# A helical minibinder against a Halomonas DUF1311 protein

A tryptophan, with its broad aromatic ring and hydrogen-bonding nitrogen, is the landmark of the site studied here on a DUF1311 domain-containing protein from Halomonas. All structures and outcomes below are predictions from a structural model, plausible but untested by experiment.

Target sequence: MNYIVGLILTFATLPAFASDTAQDCENAMSTMEINQCAQLELGTAEADMQRYLDAVLNEHEADAALVESIQQAQESWEGYRQAHCDAVYTQWRDGTIRGVMSLSCKKQLTQARTHTLWESFLVTMEGESLLPEPEH

Starting binder, 75 residues: DELSSSEEEEIRLRLFLYFYYGDEDFLFISEEEYTEEQKEKRKKVEEKMKKNPKQTENFYENYLKNSKLFKMLAQ

Computed backbone of the complex, before any changes:
């Protein structure tokens, strides 16, 4: 006799999306609001990169030497992103815009890194991939 | 109703100045009313934008072109 306990709909209490709102860039009217929006955009790009990196590491998990090499490259890239965008911050240091320029720099490099991870490690010779080409 | 390209460029510069220096005068007064310091700030920012065209374009496209502030200045 079997119960299906299915769980039912468990609960996934939905995580509240913490979006409040007002951080969309079209409504930003001050440097602080633009920086907050840019930070959210960077966070989205970073989450997307992590999703592609996770897929890369999972796709190649049987090749430990390749996995280690990819993780090393990612770590080096993170150091590069920081240093490069610190230089962008320095370039704009005499204006209050310096923060958003640095955050925008990080977002752009992160979107480009996601595309490189996909192109290098998720596309087969037959052109199939587990995730689509990133839109950036 | 549609902005000319020279009108759009002026709005872009005024918004950039506003965010660069945090000075609301760049949104609201005409260049004829600028102090000498504001005139110097405008020239400095124009030169900085010319030296950094892609970063300037990306900032404008991402944050300024569709903003409420742009719409306010475009009347």
């Amino acid at each position: 006799m079997n119960y299906i306990v299915g769980l039912i709909l468990t609960f996934a209490t939905l995580p509240a999306f913490a979006s409040d709102t007002a951080q969309d860039c079209e409504n930003a009217m001050s440097t602080m609001e633009i920086n907050q929006c840019a930070q959210l955009e960077l966070g989205t790009a970073e989450a997307d990169m992590q999703r592609y990196l996770d897929a890369v590491l999972n796709e190649h998990e049987a090749d430990a030497a390749l996995v280690e090499s990819i993780q090393q490259a990612q770590e080096s890239w993170e150091g590069y992103r920081q240093a490069h965008c610190d230089a962008v911050y320095t370039q704009w240091r005499d204006g209050t815009i310096r923060g958003v320029m640095s955050l925008s720099c990080k977002k752009q490099l992160t979107q480009a890194r996601t595309h490189t991870l996909w192109e290098s490690f998720l596309v087969t010779m037959e052109g199939e991939s587990l995730l689509p080409e990133p839109e950036h | 109703d549609e902005l000319s390209s020279s009108e759009e460029e002026e709005i872009r510069l005024r918004l950039f100045l506003y965010f660069y220096y945090g000075d609301e005068d760049f949104l609201f007064i005409s260049e004829e009313e600028y102090t000498e310091e504001q005139k110097e700030k405008r020239k400095k920012v124009e030169e900085k934008m010319k030296k950094n065209p892609k970063q300037t374009e990306n900032f404008y496209e991402n944050y300024l072109k569709n903003s409420k502030l742009f719409k306010m200045l475009a009347q």

The tryptophan is target W92, next to a loop at D94 and G95 and a helix beginning with T96 and I97. The binder's first helix lies across this stretch and reaches target M29 to I34, while its fourth helix runs from target W92 toward E41. Each step is compared with the working design, the best one so far.

## The rim of W92 and the neighbouring helices

In the first step, N52H and N66K together make the modelled interaction weaker. Binder N52, in a loop, hydrogen-bonds to target Q91 and rests against W92, whereas histidine keeps only the packing. On the fourth helix, lysine 66 mostly gives up the asparagine's contact with target E26. Either loss could matter, and the starting design is retained.

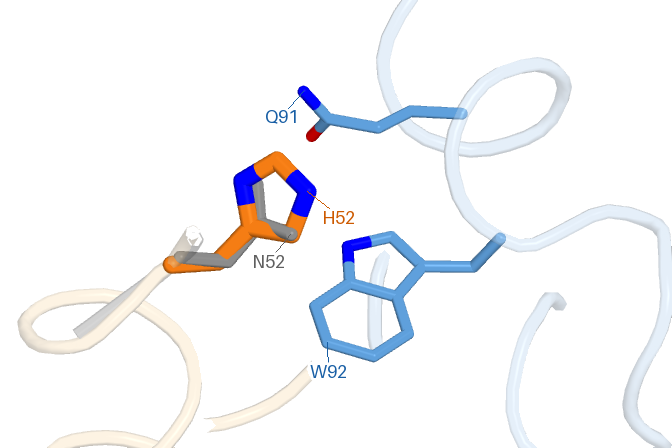
N52H beside target Q91 and W92, with the old side chain in gray, the new one in orange and target residues in blue. In every panel, a dashed line is a polar contact in that particular model; the text follows the consensus of the predictions, so the two can differ.

With K48L and Y63T, predicted affinity decreases sharply. Binder K48, on the third helix, hydrogen-bonds to the backbone of target Q91 and lies along W92; leucine cannot form that bond and only grazes the ring. Binder Y63 covers target C25, I34, C37, A38 and V100 and bonds to E41, a span far beyond the reach of threonine. Two separate patches thus lose support at once.

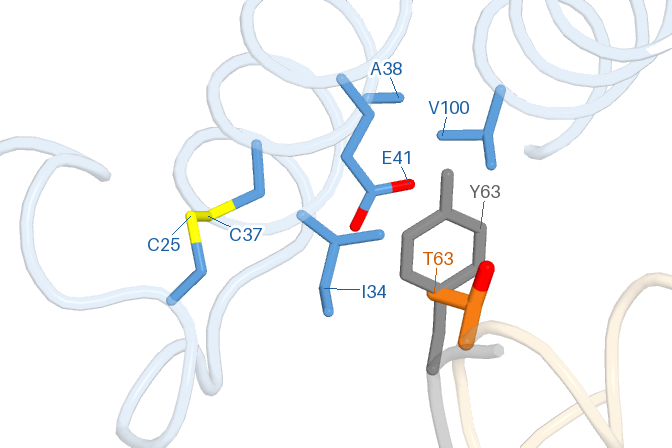
Y63T near target C25, I34, C37, A38, E41 and V100.

F19L with S67T is predicted to be harmless, though it brings no gain and is not kept. On the first helix, leucine 19 gives up target M29 and S30, keeps T31 and I34, and adds packing and a backbone hydrogen bond with I97. Binder F16 meanwhile leaves target W92 and M101, so gains and losses may cancel. Threonine 67, in a loop, only skims the target.

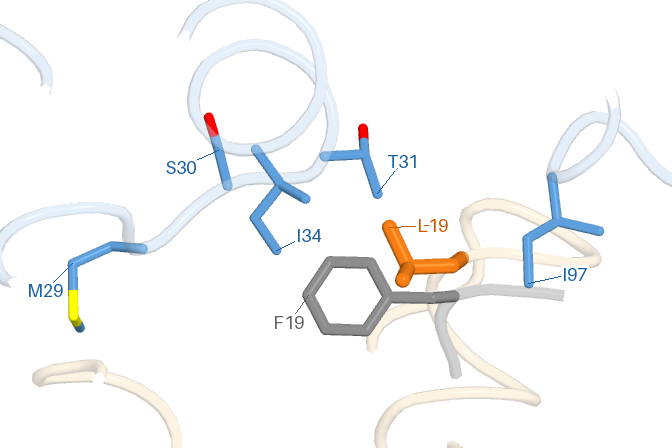
F19L among target M29, S30, T31, I34 and I97.

Pairing F19L with T56S instead is expected to reduce affinity. The leucine settles as before, and binder Q55 also loses its packing on target W92. Residue 56, on the fourth helix, hardly meets W92 as either threonine or serine, so any cost of removing its methyl group is probably indirect.

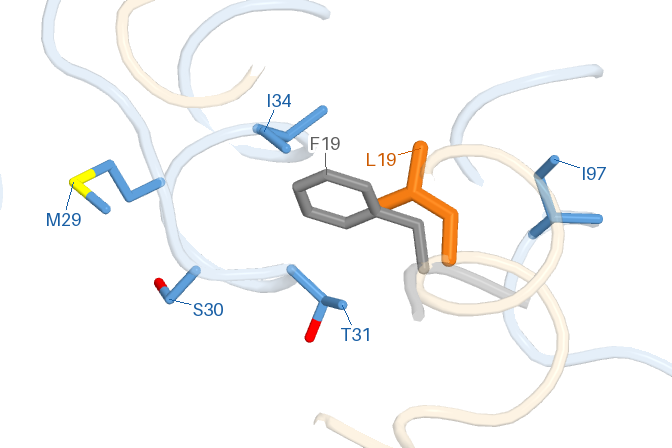
F19L, in the variant that also carries T56S, with target M29, S30, T31, I34 and I97.

Y63T with S67T is predicted to diminish binding. Of the tyrosine's broad footprint, threonine 63 retains only target I34, and the bond to E41 disappears. New contacts from binder K68 to target A28 and M29 apparently do not compensate. In this pose, the large ring seems to fill useful space.

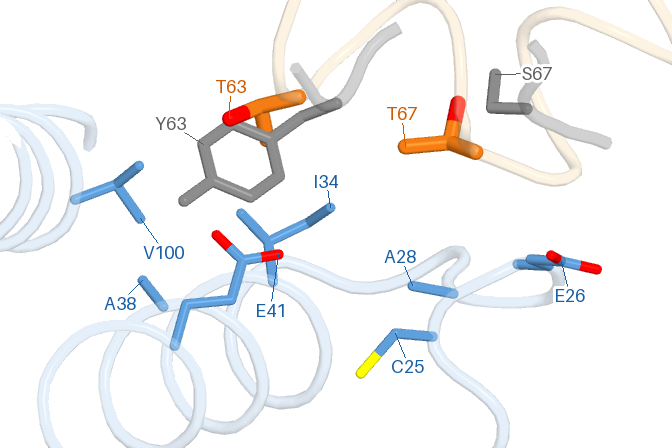
Y63T and S67T with target C25, E26, A28, I34, A38, E41 and V100.

## The first helix against T31 and the W92 to I97 stretch

The modelled interaction gets much weaker with F16I and T56S. Binder F16 spans a hydrophobic patch of target W92, I97 and M101, while the shorter, branched isoleucine scarcely reaches I97. Serine 56 offers little contact in return. Losing the ring is a plausible cause, although T56S has already appeared in another weakened variant.

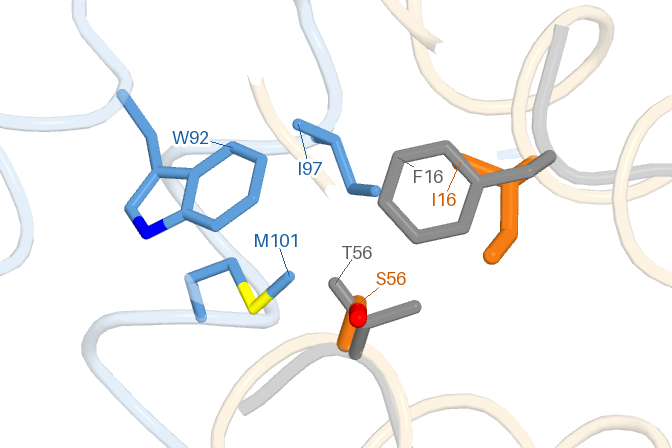
F16I and T56S facing target W92, I97 and M101.

Y20K with K48H is predicted to be very harmful. Binder Y20 lies against target W92, D94, G95 and I97, with its backbone bonded to T96. A flexible, charged lysine is probably a poor substitute for that flat ring, and histidine may not reproduce the bond from binder K48 to target Q91. The variant has no reliably placed pose, so its contacts cannot be read.

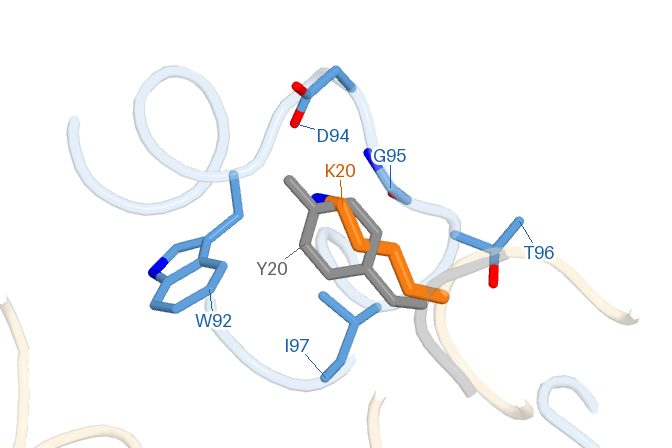
Y20K, laid onto the earlier design's pose, with target W92, D94, G95, T96 and I97.

F19L with G22D is expected to enhance affinity, and this variant becomes the working design. Leucine 19 again engages target T31, I34 and I97. In the loop after the first helix, glycine 22 has no lasting contact, but aspartate rests on target T31 and hydrogen-bonds to it, a natural pairing of carboxylate and threonine. Since F19L gives no gain with its earlier partners, the aspartate is the likelier contributor, though it is never tested alone.

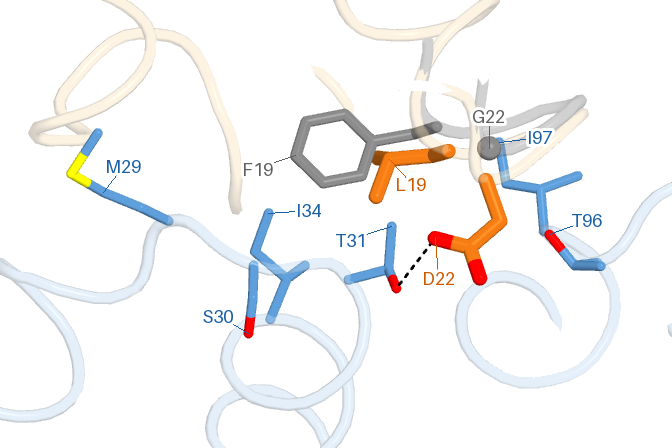
F19L and G22D with target M29, S30, T31, I34, T96 and I97.

Predicted affinity decreases with Y20N and K71M. Asparagine 20 preserves the backbone bonds to target T96 and contact with I97, but loses W92, G95 and D94, to which the tyrosine also hydrogen-bonds in the working design. Binder residue 71, on the fifth helix, is peripheral before and after, so the missing ring is the more likely explanation.

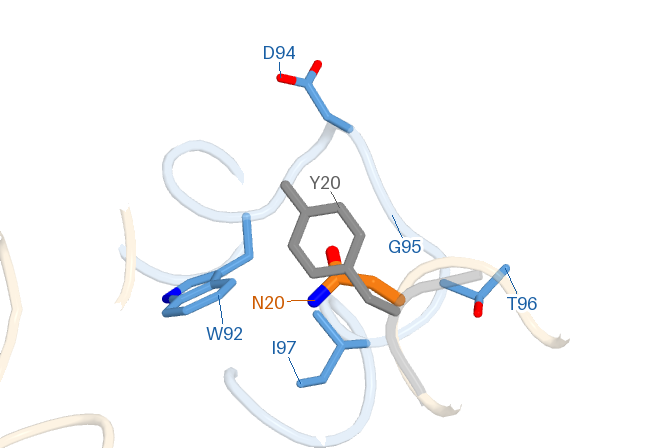
Y20N beside target W92, D94, G95, T96 and I97.

L19Y with D22G makes the modelled interaction weaker. Tyrosine 19 keeps the leucine's contacts and adds packing and a backbone-directed hydrogen bond at target M29. Glycine 22, however, has no side chain with which to hold target T31. The richer contacts at 19 do not rescue the pair, consistent with a useful role for the aspartate.

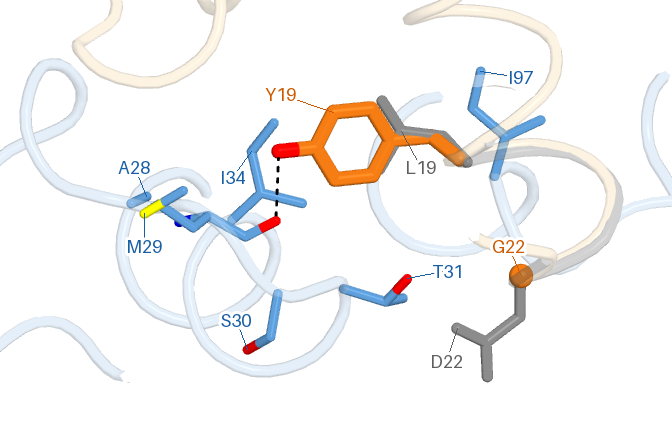
L19Y and D22G, with the old binder laid onto the new pose, near target A28, M29, S30, T31, I34 and I97.

D22Q and K68S are together predicted to diminish binding. Glutamine 22 still bonds to target T31 and also touches T96, but it is uncharged and more flexible. On the fifth helix, serine 68 stays near target E26 and N27 while losing the lysine's packing on M29. The contacts do not show which change costs more.

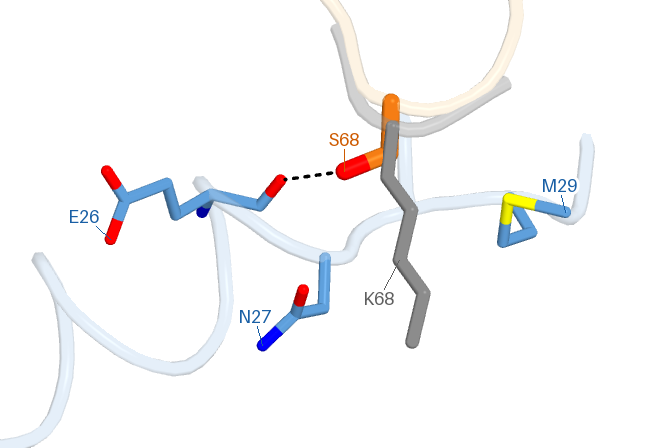
K68S near target E26, N27 and M29.

## The fourth helix and the site's flanks

Y21L with Q55M is expected to reduce affinity. Binder residue 21 only brushes target T96 in either form. Binder Q55, by contrast, hydrogen-bonds to target Q91 and W92, and methionine exchanges these bonds for nonpolar contact with V88 and W92. This side of the tryptophan appears to suit a polar partner.

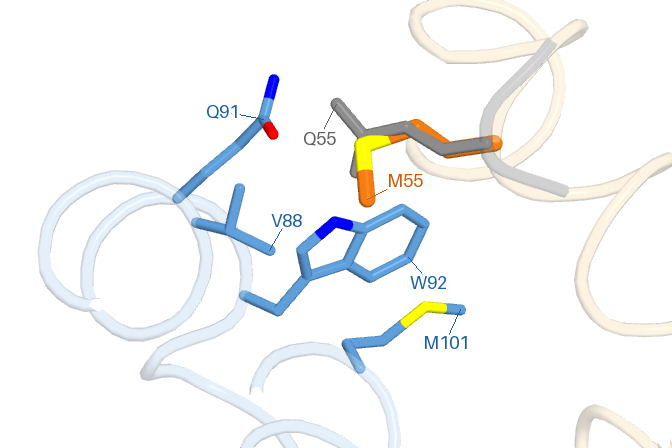
Q55M with target V88, Q91, W92 and M101.

Y63T with N66K is predicted to boost binding, and both replacements enter the working design. Before this change, binder Y63 already sits differently than at the start, against target A38, E41 and S104, so it may have less to lose. Threonine only grazes S104, and residue 66 has no stable contact as asparagine or lysine. Binder Q55 gains packing on target W92 and M101, and binder F59 on S104. The helix may seat better, but the replaced residues' own contacts do not explain the gain.

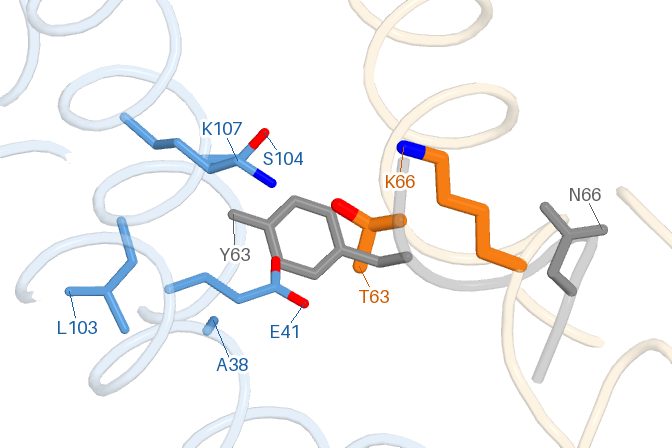
Y63T and N66K near target A38, E41, L103, S104 and K107.

Predicted affinity decreases steeply with Y20L and N52R, and the model cannot place the binder with confidence. Leucine lacks the flat ring that binder Y20 lays between target W92 and I97, while arginine is much longer than the asparagine that bonds to target Q91. Disturbing two neighbours of the tryptophan at once may be too much.

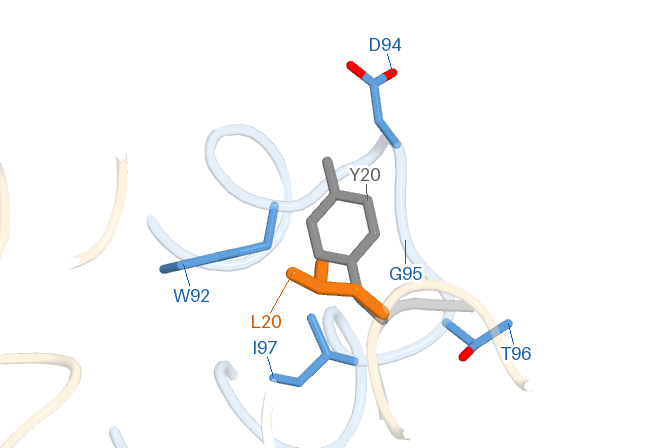
Y20L with target W92, D94, G95, T96 and I97.

Q38L with N52H leaves predicted affinity about unchanged, and the working design stands. Binder residue 38, on the third helix, stays clear of the target. This time histidine 52 keeps the hydrogen bond to target Q91 while resting on Q91 and W92. Comparison with the first step suggests that histidine is tolerated when that bond survives.

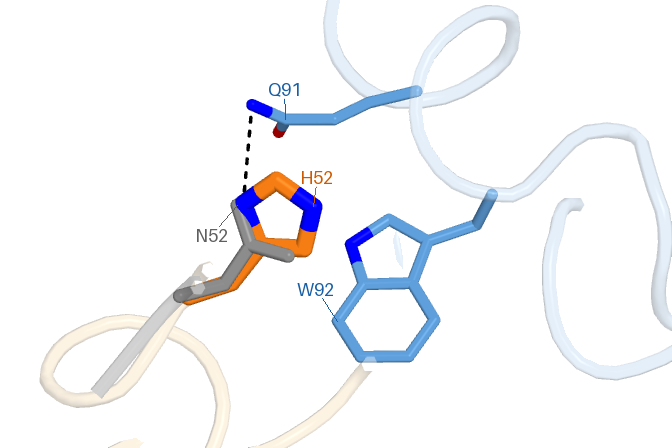
N52H against target Q91 and W92.

## The hydrophobic surface and its polar edge

L19E with L69I is predicted to be strongly harmful. Glutamate 19 reaches target V100 but loses I34 and the backbone bond to I97. It also puts a charge among nonpolar side chains, where shedding water is probably costly. Binder residue 69 touches target M29 as either leucine or isoleucine, making the glutamate the main suspect.

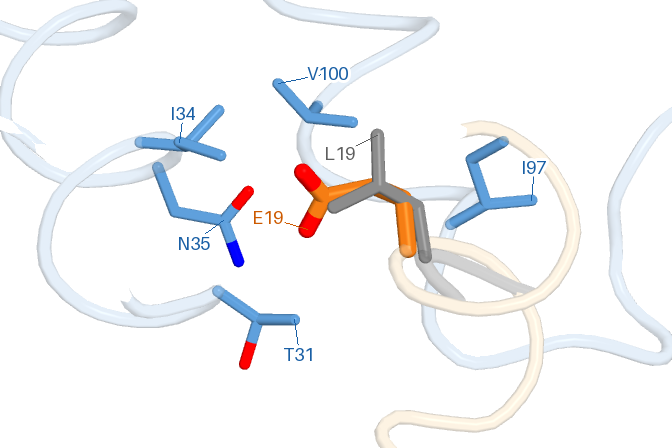
L19E among target T31, I34, N35, I97 and V100.

The modelled interaction gets far weaker with L19M and F59R. Methionine 19 reproduces the leucine's contacts. On the fourth helix, binder F59 covers target V100, M101 and S104; arginine loses V100, although it reaches C105 and bonds to the backbone of M101. That bond probably cannot repay the cost of replacing a hydrophobic ring with a charge.

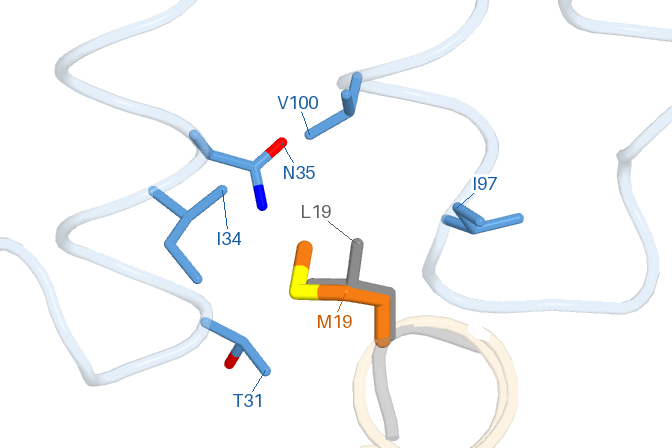
L19M among target T31, I34, N35, I97 and V100.

K48Q with S67T is predicted to be helpful, and both are carried forward. Glutamine 48 keeps the lysine's bond to the backbone of target Q91 and its packing on W92, without the charge. Threonine 67 lightly touches target C25, E26, A28 and I34, where serine has no lasting contact. Binder F16 regains target W92 and binder K66 meets C25, although binder Q55 loses some packing. The benefit cannot be assigned to either replacement alone.

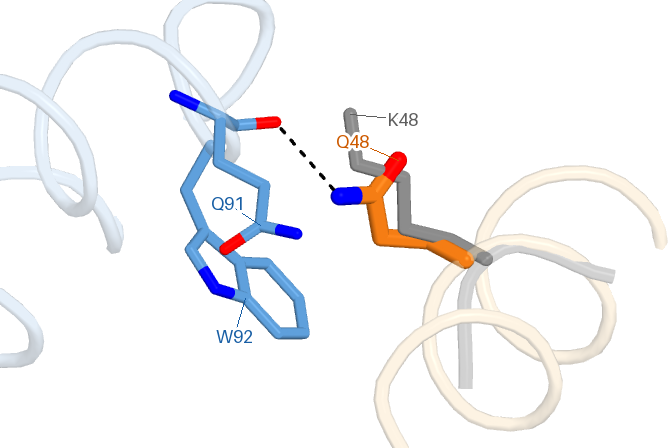
K48Q beside target Q91 and W92.

## The assembled interface

The best design carries F19L, G22D, K48Q, Y63T, N66K and S67T. Its pose is modelled with confidence, and its predicted affinity is far above that of the starting binder.

Final sequence: DELSSSEEEEIRLRLFLYLYYDDEDFLFISEEEYTEEQKEKRKKVEEQMKKNPKQTENFYENTLKKTKLFKMLAQ

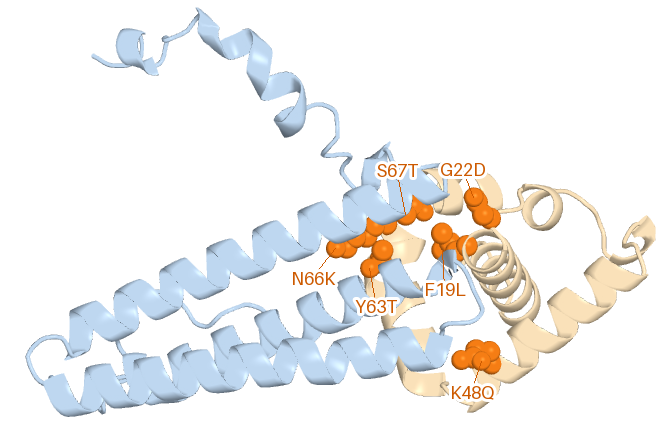
The whole final complex, with the target in pale blue, the binder in pale orange and side chains that differ from the start as orange spheres.

Because replacements come in pairs, the preferences at single positions are inferences. The predictions favor aromatic rings at binder positions 16 and 20, against target W92 and I97, and at 59, against target V100 and M101. Binder position 19 suits a hydrophobic residue such as leucine between target I34 and I97, with backbone bonds to T96 and I97. Around this core, they favor hydrogen-bonding side chains: aspartate at binder 22 for target T31, and glutamine at 48, asparagine or histidine at 52, and glutamine at 55 for the edge formed by target Q91 and W92.

The opposite flank depends more on context. Threonine at binder 63 is favored only in the later design, alongside lysine 66, which in the final model forms a salt bridge with target E41 but also lies near the like charge of K107. The predictions argue against introducing charges at binder 19, 20 or 59, removing the rings at 16 or 20, and trading the hydrogen bonds at 48 or 55 for purely nonpolar contact.